Client: How does an antibody grip a surface that mixes acidic helices with exposed hydrophobic side chains and the backbone of a strand? The target is a FeoA-like domain-containing ferrous iron transporter protein from Sutterellaceae.

Target sequence: MSETFTLDKAAIGNELEVVGVHAEGAPEDWEIWLEEIGFTAGEPCVVLQKAALGGDPIAVRIGVSTFALRLVEARCIEVRRRD

Starting antibody Fv: VH: DVQLQESGPSLVKPSQTLSLTCSVTGDSVTSNRKSWIRKFPGNRLEYMGFVRSSGSAYYNPSLKSRISITRDTSKNQYYLDLNSVTTEDTATYYCANRGGSYWGQGTLVTVSA VL: DIVLTQSPATLSVTPGNSVSLSCRASQSILHKLHWYQQKSHESPRLLIKYALLRESGIPSRFSGSGSGTDFTLSINSVETEDFGMYFCQQLESDPHTFGGGTKLEIK

Backbone model:
């Protein structure tokens, strides 16, 4: 089975699948809104771009939409590679 | 269906405490963080604060010394207390969930001598 | 506090025409902006979540775009029930501040 990791650690262009959202130690609204924008189990996603200074925020495609996330938010999203 | 409904006095004298209740049906008062928002004459909206599922609250710094937001889980209600009001506190007061998908009807509170 | 500046303050439109309403943030809020409609004597109604996502039950003539500091609410083929106030709200940092509003009125 593919190992899971958090989205903040993903390389640009890796095809990923969402495993889940875990907002432990983060504001409880983050789990709700991350799921609302499409981070639900089984959804494909890919990091498209990282900001030049510090790599924060990142641009992520989730389903058919693209959103910018801060690394602390992306840390809440568990993913696996699809390859 | 989730419903939020404000209740309390419509007229408060300066220097008194404005106290409002939000009654929640179709949802738990402990879910989806519950907020108070007010709209001044002239259509300016101000986010006042919210109560967390834990019972702790966040207050807008502009109100911090005067505001209290609390809840009663047994009645499924949460409350706004605003101390030392002036005529500048005249507004329509809304309860709402923090994400903004559910709002009460609003209650106009006038602060007048 | 993050300041949201809405423009224009008033927008007059003939039903059937399309309009765009602007909201500009004083600093980047990424996509964390909601749009609300408020008609006379009603509570605010959530239209668009997180700049881009239409709330359930909102007609498809409403759409949102933008990220960072510049955001747009578009209404294609305005209908008579669309007249009223429109507010943006940022959700990047507490307090979750609102814009000053745009009044949409019949021309």

Consultant: Charges need partners, nonpolar patches need cover, and exposed backbone offers hydrogen bonds. All structures and binding effects here are computed, not measured. Numbering runs sequentially along each chain; H: and L: mark the antibody's heavy and light chains, and target residues have no prefix.

Client: What does H:N32Y+L:L53F do to the starting design?

Consultant: It ranks far worse, so the start remains the working design. H:N32 in CDR-H1 grazes I32, while L:L53 in CDR-L2 rests against I37 and F67. With both enlarged, no reliable pose emerges. Crowding is plausible, but neither substitution can be blamed individually.

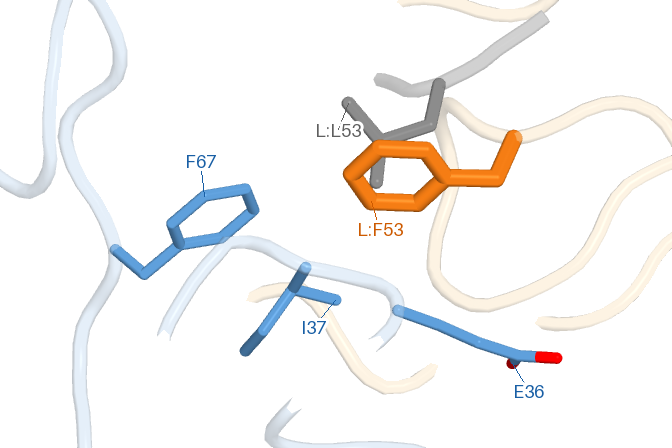
L:L53F beside E36, I37 and F67, with the old side chain gray, the new one orange and target residues blue. Each close-up shows one of several predicted models, with close polar atoms joined by dashes; the text counts only contacts that most of the models share.

Client: What about H:G99N, in CDR-H3?

Consultant: Predicted binding is improved, and the substitution is kept. Glycine makes no steady contact, whereas asparagine hydrogen-bonds to E36, probably a good use of an amide beside an acidic helix. H:S53 also gains a backbone hydrogen bond with E28.

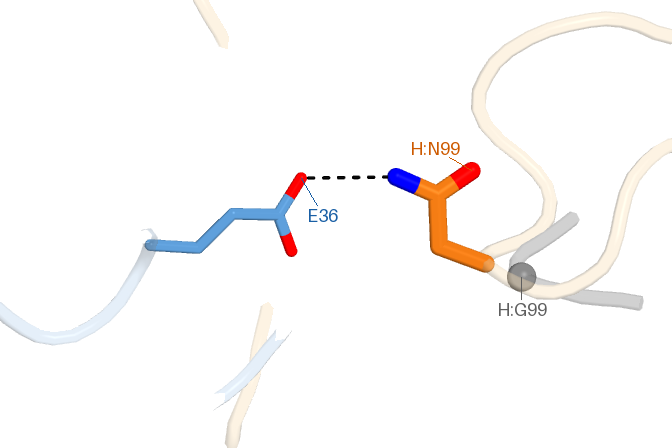
H:G99N with target E36.

Client: And L:K32A, in CDR-L1?

Consultant: This is predicted to weaken binding greatly and is dropped. Lysine lies against W33 and forms a salt bridge with E73, despite the like charge of nearby R70. Alanine has neither the reach nor the charge, and its pose is uncertain.

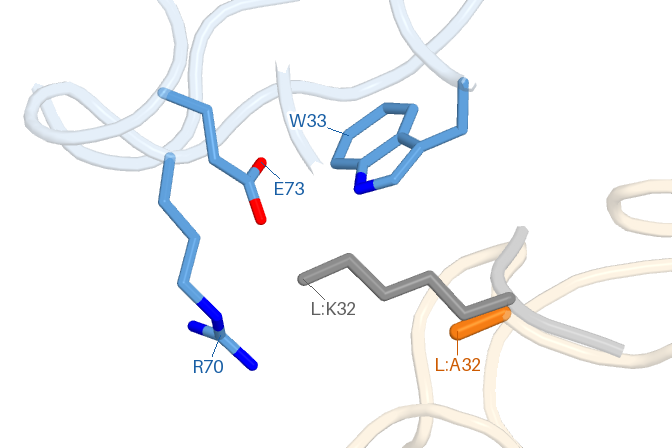
L:K32A laid onto the earlier design's pose, with W33, R70 and E73.

Client: How does H:S53I fare in CDR-H2?

Consultant: It ranks far worse and is set aside. Isoleucine retains the backbone hydrogen bond with E28 but trades serine's side-chain bond for simple contact. Although H:R33 gains packing and a salt bridge with E28, that carboxylate seems to prefer a small hydroxyl neighbor to a branched hydrocarbon.

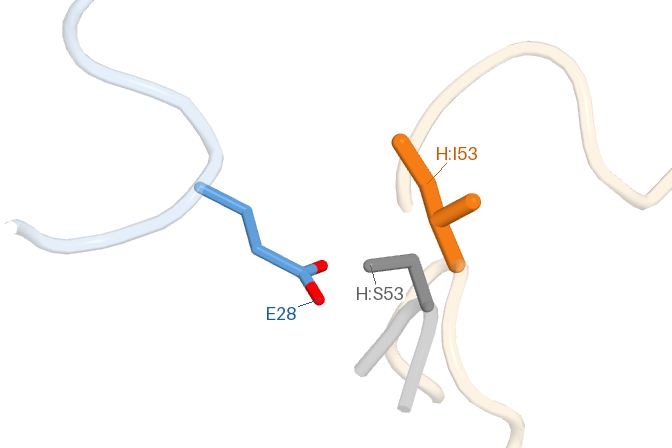
H:S53I with target E28.

Client: What happens with L:K32H?

Consultant: It is computed to be highly unfavorable, so lysine stays. The model again cannot place the antibody with confidence. Histidine is shorter and mostly neutral, presumably a poor replacement for a chain that runs along W33 to E73.

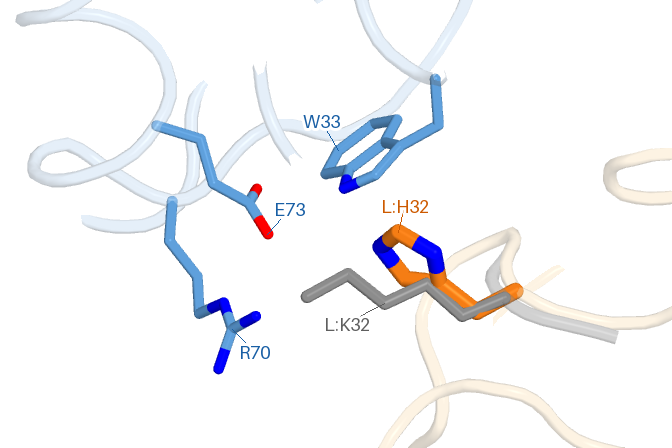
L:K32H with W33, R70 and E73.

Client: And H:G100D, in CDR-H3?

Consultant: This is predicted to stabilize the complex and joins the working design. Neither glycine nor aspartate touches the target consistently, so the contacts do not explain the gain.

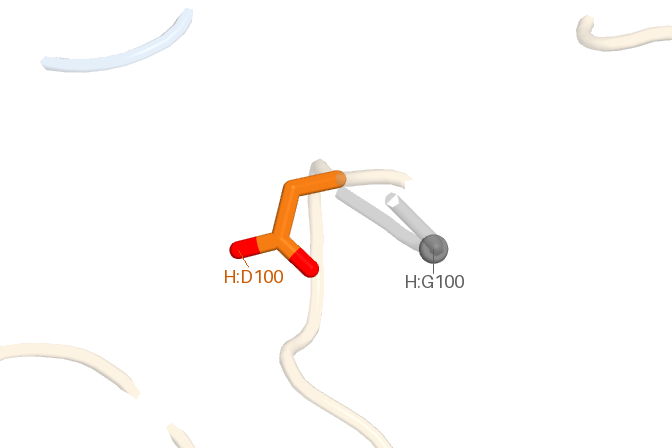
H:G100D, with the old binder laid onto the new pose and no target residue near enough to draw.

Client: What does L:H31Q do in CDR-L1?

Consultant: It is predicted to strengthen binding and is carried forward. Histidine touches F67 and A68 and hydrogen-bonds to the A68 backbone. Glutamine still meets F67 but bonds to the backbone of both T66 and A68, suggesting that a flexible amide suits this strand. Elsewhere, H:N99 bonds to the D29 backbone, and framework residue L:K49 regains a salt bridge with E36 seen in the starting design.

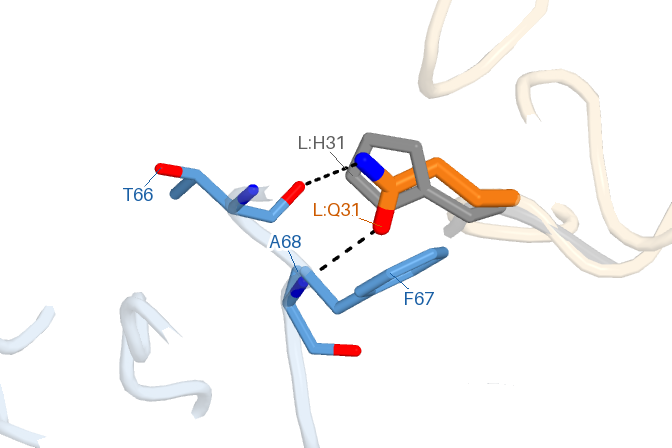
L:H31Q with T66, F67 and A68.

Client: How about L:Y50G, in CDR-L2?

Consultant: Predicted binding is sharply reduced, and tyrosine stays. Its ring covers W33, E36 and I37, and it hydrogen-bonds to E36. Glycine only brushes W33 and F67, probably leaving the helix face uncovered, and the L:K49 salt bridge disappears.

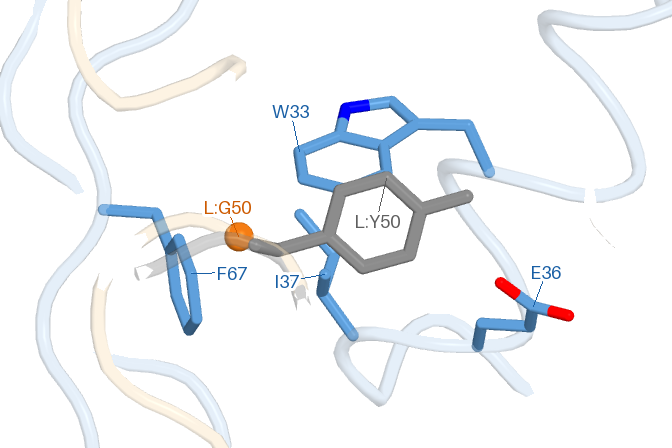
L:Y50G with W33, E36, I37 and F67.

Client: And L:Y50F?

Consultant: It ranks worse, though less severely than glycine, and is not kept. Phenylalanine still covers W33 and I37 but has no hydroxyl for E36. The L:K49 salt bridge and the H:N99 bond to D29 also go. Together, these trials suggest that both ring and hydroxyl contribute.

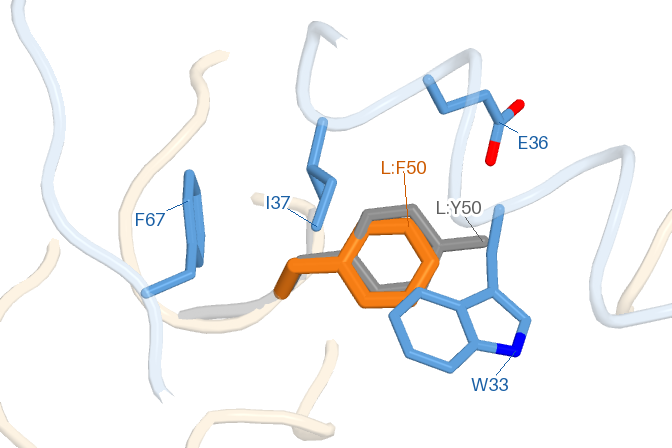
L:Y50F with W33, E36, I37 and F67.

Client: What comes of H:R33N, in CDR-H1?

Consultant: It is predicted to destabilize the complex, so arginine remains. Arginine makes a backbone hydrogen bond with E28 and a salt bridge with D29. Asparagine scarcely reaches either, and is likely too short and too neutral for this acidic spot.

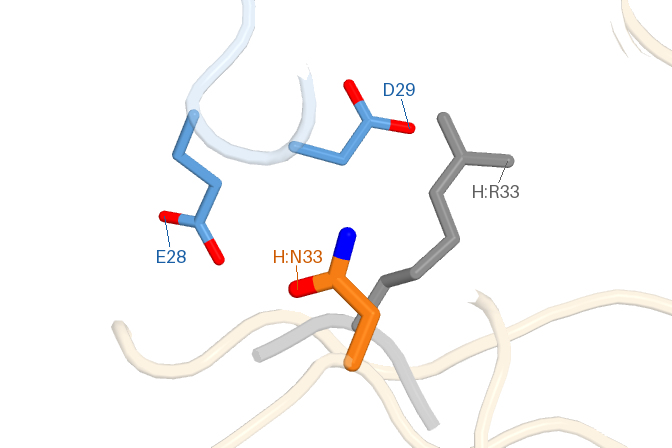
H:R33N with E28 and D29.

Client: What about L:E55Q+L:E92D?

Consultant: The pair is computed to be favorable, and both enter the working design. Position L:55 in CDR-L2 has no lasting target contact either way. In CDR-L3, L:D92 keeps glutamate's salt bridge with R70 and its proximity to the like-charged E73. Removing a negative charge might help against an acidic site, but the contacts show no cause, and neither substitution is tested alone.

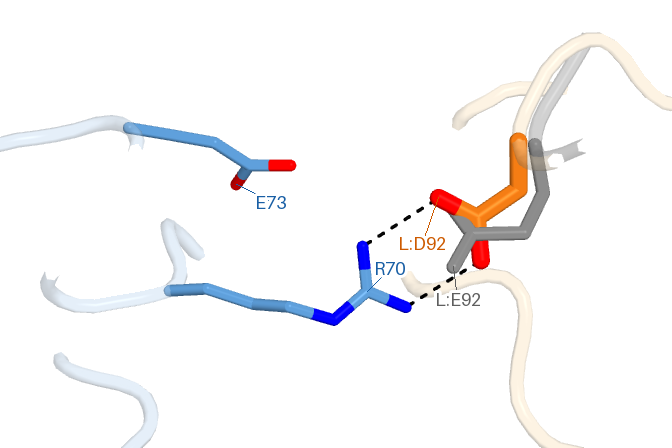
L:E92D with R70 and E73.

Client: How does L:K32L compare?

Consultant: It ranks far worse and is discarded. Leucine preserves the W33 contact but loses the E73 salt bridge. H:R52 also loses touch with E28, and the bonds from H:N99 to D29 and L:Q31 to T66 vanish. Taken with alanine and histidine, this suggests the position needs positive charge as well as reach.

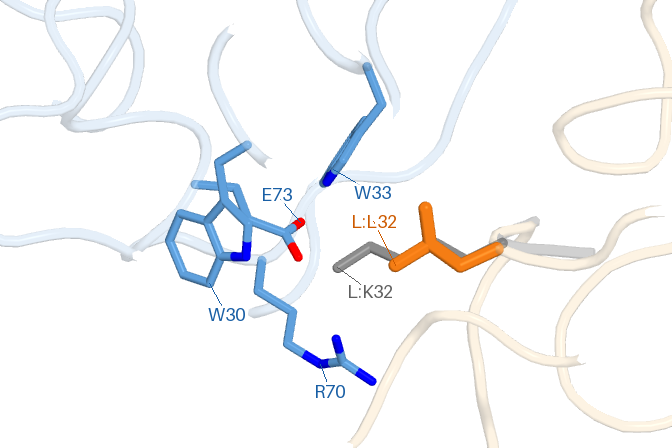
L:K32L with W30, W33, R70 and E73.

Client: And H:R52H+L:Q31L?

Consultant: Predicted binding is greatly reduced, and neither is kept. In CDR-H2, histidine maintains arginine's contact with E28 and adds a bond to the A26 backbone. Leucine still touches F67 but cannot make glutamine's bonds to T66 and A68. L:L30 gains contact with P57, while H:R33, H:S53 and H:N99 lose backbone hydrogen bonds. Losing the amide is a plausible cause, though this trial cannot separate the substitutions.

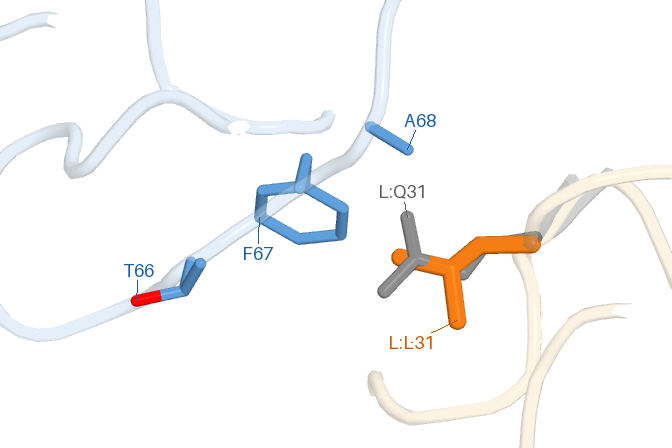
L:Q31L with T66, F67 and A68.

Client: What does H:N32H+L:H96R give?

Consultant: Predicted binding is essentially unchanged, so the working design stands. H:H32 leans on I32, as asparagine now does. In CDR-L3, arginine forms a salt bridge with D29 where histidine had no steady contact. H:R33 gains packing against E28 while H:R52 loses it. A new salt bridge need not bring a net gain.

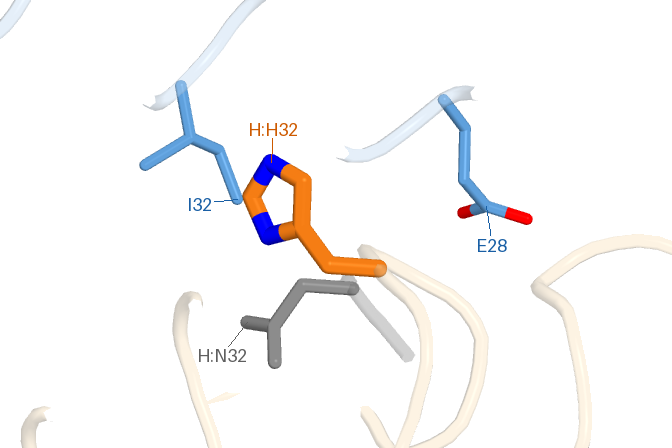
H:N32H with E28 and I32.

Client: And L:D94E+L:H96R?

Consultant: This ranks about the same and is not adopted. Neither acid at L:94 in CDR-L3 engages the target steadily. L:R96 again pairs with D29, but H:N99 loses its bond to that residue's backbone, which may offset any benefit.

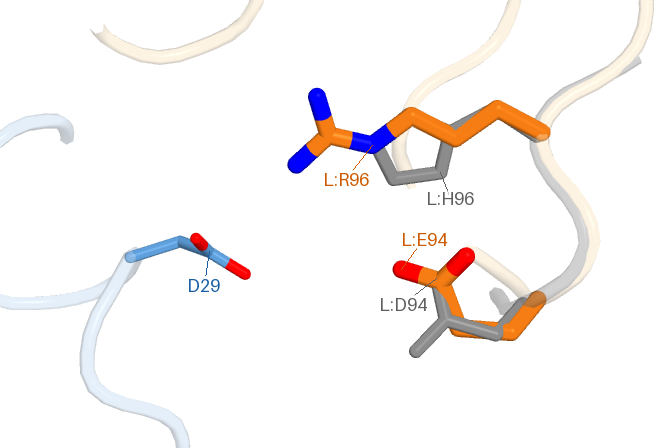
L:H96R and L:D94E with target D29.

Client: What about H:N32H alone?

Consultant: It is computed to be neutral, and asparagine stays. Either side chain sits against I32. Extra packing appears between H:R33 and E28, H:R98 and I32, and H:N99 and D29, without a predicted advantage.

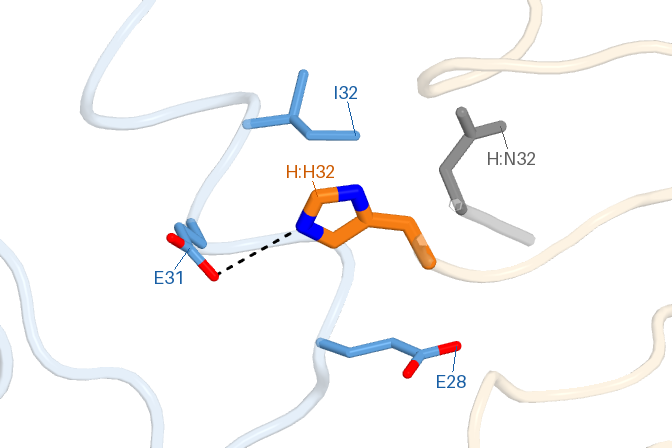
H:N32H with E28, E31 and I32.

Client: And H:N32H+L:L52V?

Consultant: Predicted binding is much the same, so neither is taken up. Histidine still meets I32, and valine in CDR-L2 touches F67 as leucine does, although H:R52 loses contact with E28. A smaller hydrophobic residue seems tolerated here.

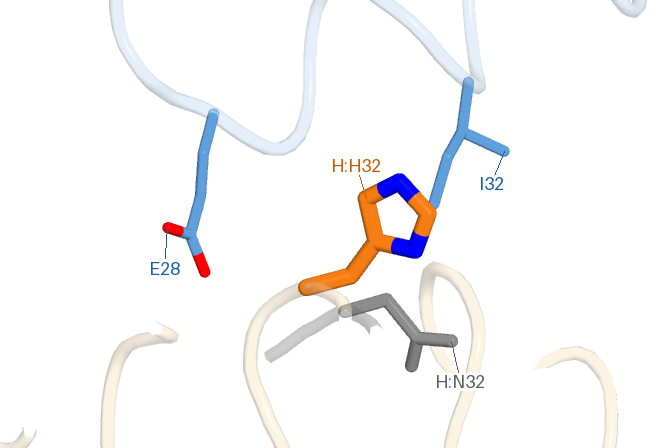
H:N32H with E28 and I32.

Client: Which design comes out best overall?

Consultant: The one carrying H:G99N+H:G100D+L:H31Q+L:E55Q+L:E92D. It ranks far better than the start, and its interface is predicted with confidence.

Final sequences: VH: DVQLQESGPSLVKPSQTLSLTCSVTGDSVTSNRKSWIRKFPGNRLEYMGFVRSSGSAYYNPSLKSRISITRDTSKNQYYLDLNSVTTEDTATYYCANRNDSYWGQGTLVTVSA VL: DIVLTQSPATLSVTPGNSVSLSCRASQSILQKLHWYQQKSHESPRLLIKYALLRQSGIPSRFSGSGSGTDFTLSINSVETEDFGMYFCQQLDSDPHTFGGGTKLEIK

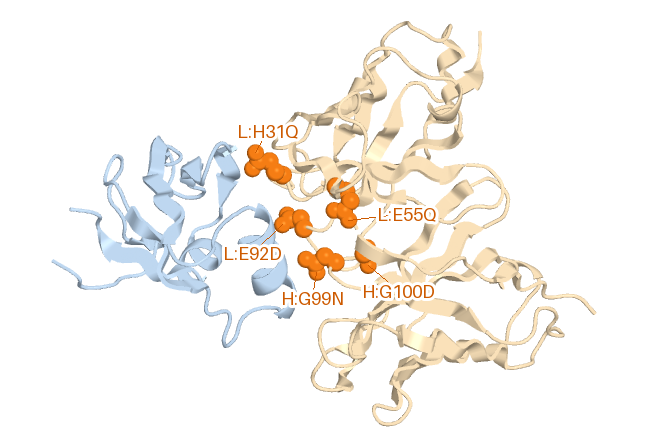
The whole final complex, with the target pale blue, the binder pale orange and side chains that differ from the start as orange spheres.

Client: So what does this target want from a binder?

Consultant: The predictions favor positive charges and hydrogen-bond donors facing the acidic helices: arginine at H:33 for D29, serine at H:53 for E28, asparagine at H:99, and lysine at L:32 spanning W33 and E73. They favor tyrosine at L:50, covering W33 and I37 while bonding to E36, and glutamine at L:31 for the backbone of T66 and A68.

Around these, the final model has H:R98 and L:K49 pairing with E36, L:D92 pairing with R70, and L:L30, L:L52 and L:L53 supplying nonpolar contact along the strand and I37. H:D100 is favored for reasons the contacts leave open, while H:32 accepts asparagine or histidine.

The predictions argue against removing the charge at L:32 or H:33, stripping the ring or hydroxyl from L:50, and putting a bulky hydrophobic residue at H:53. Merely adding contacts, even a salt bridge, does not reliably improve predicted binding.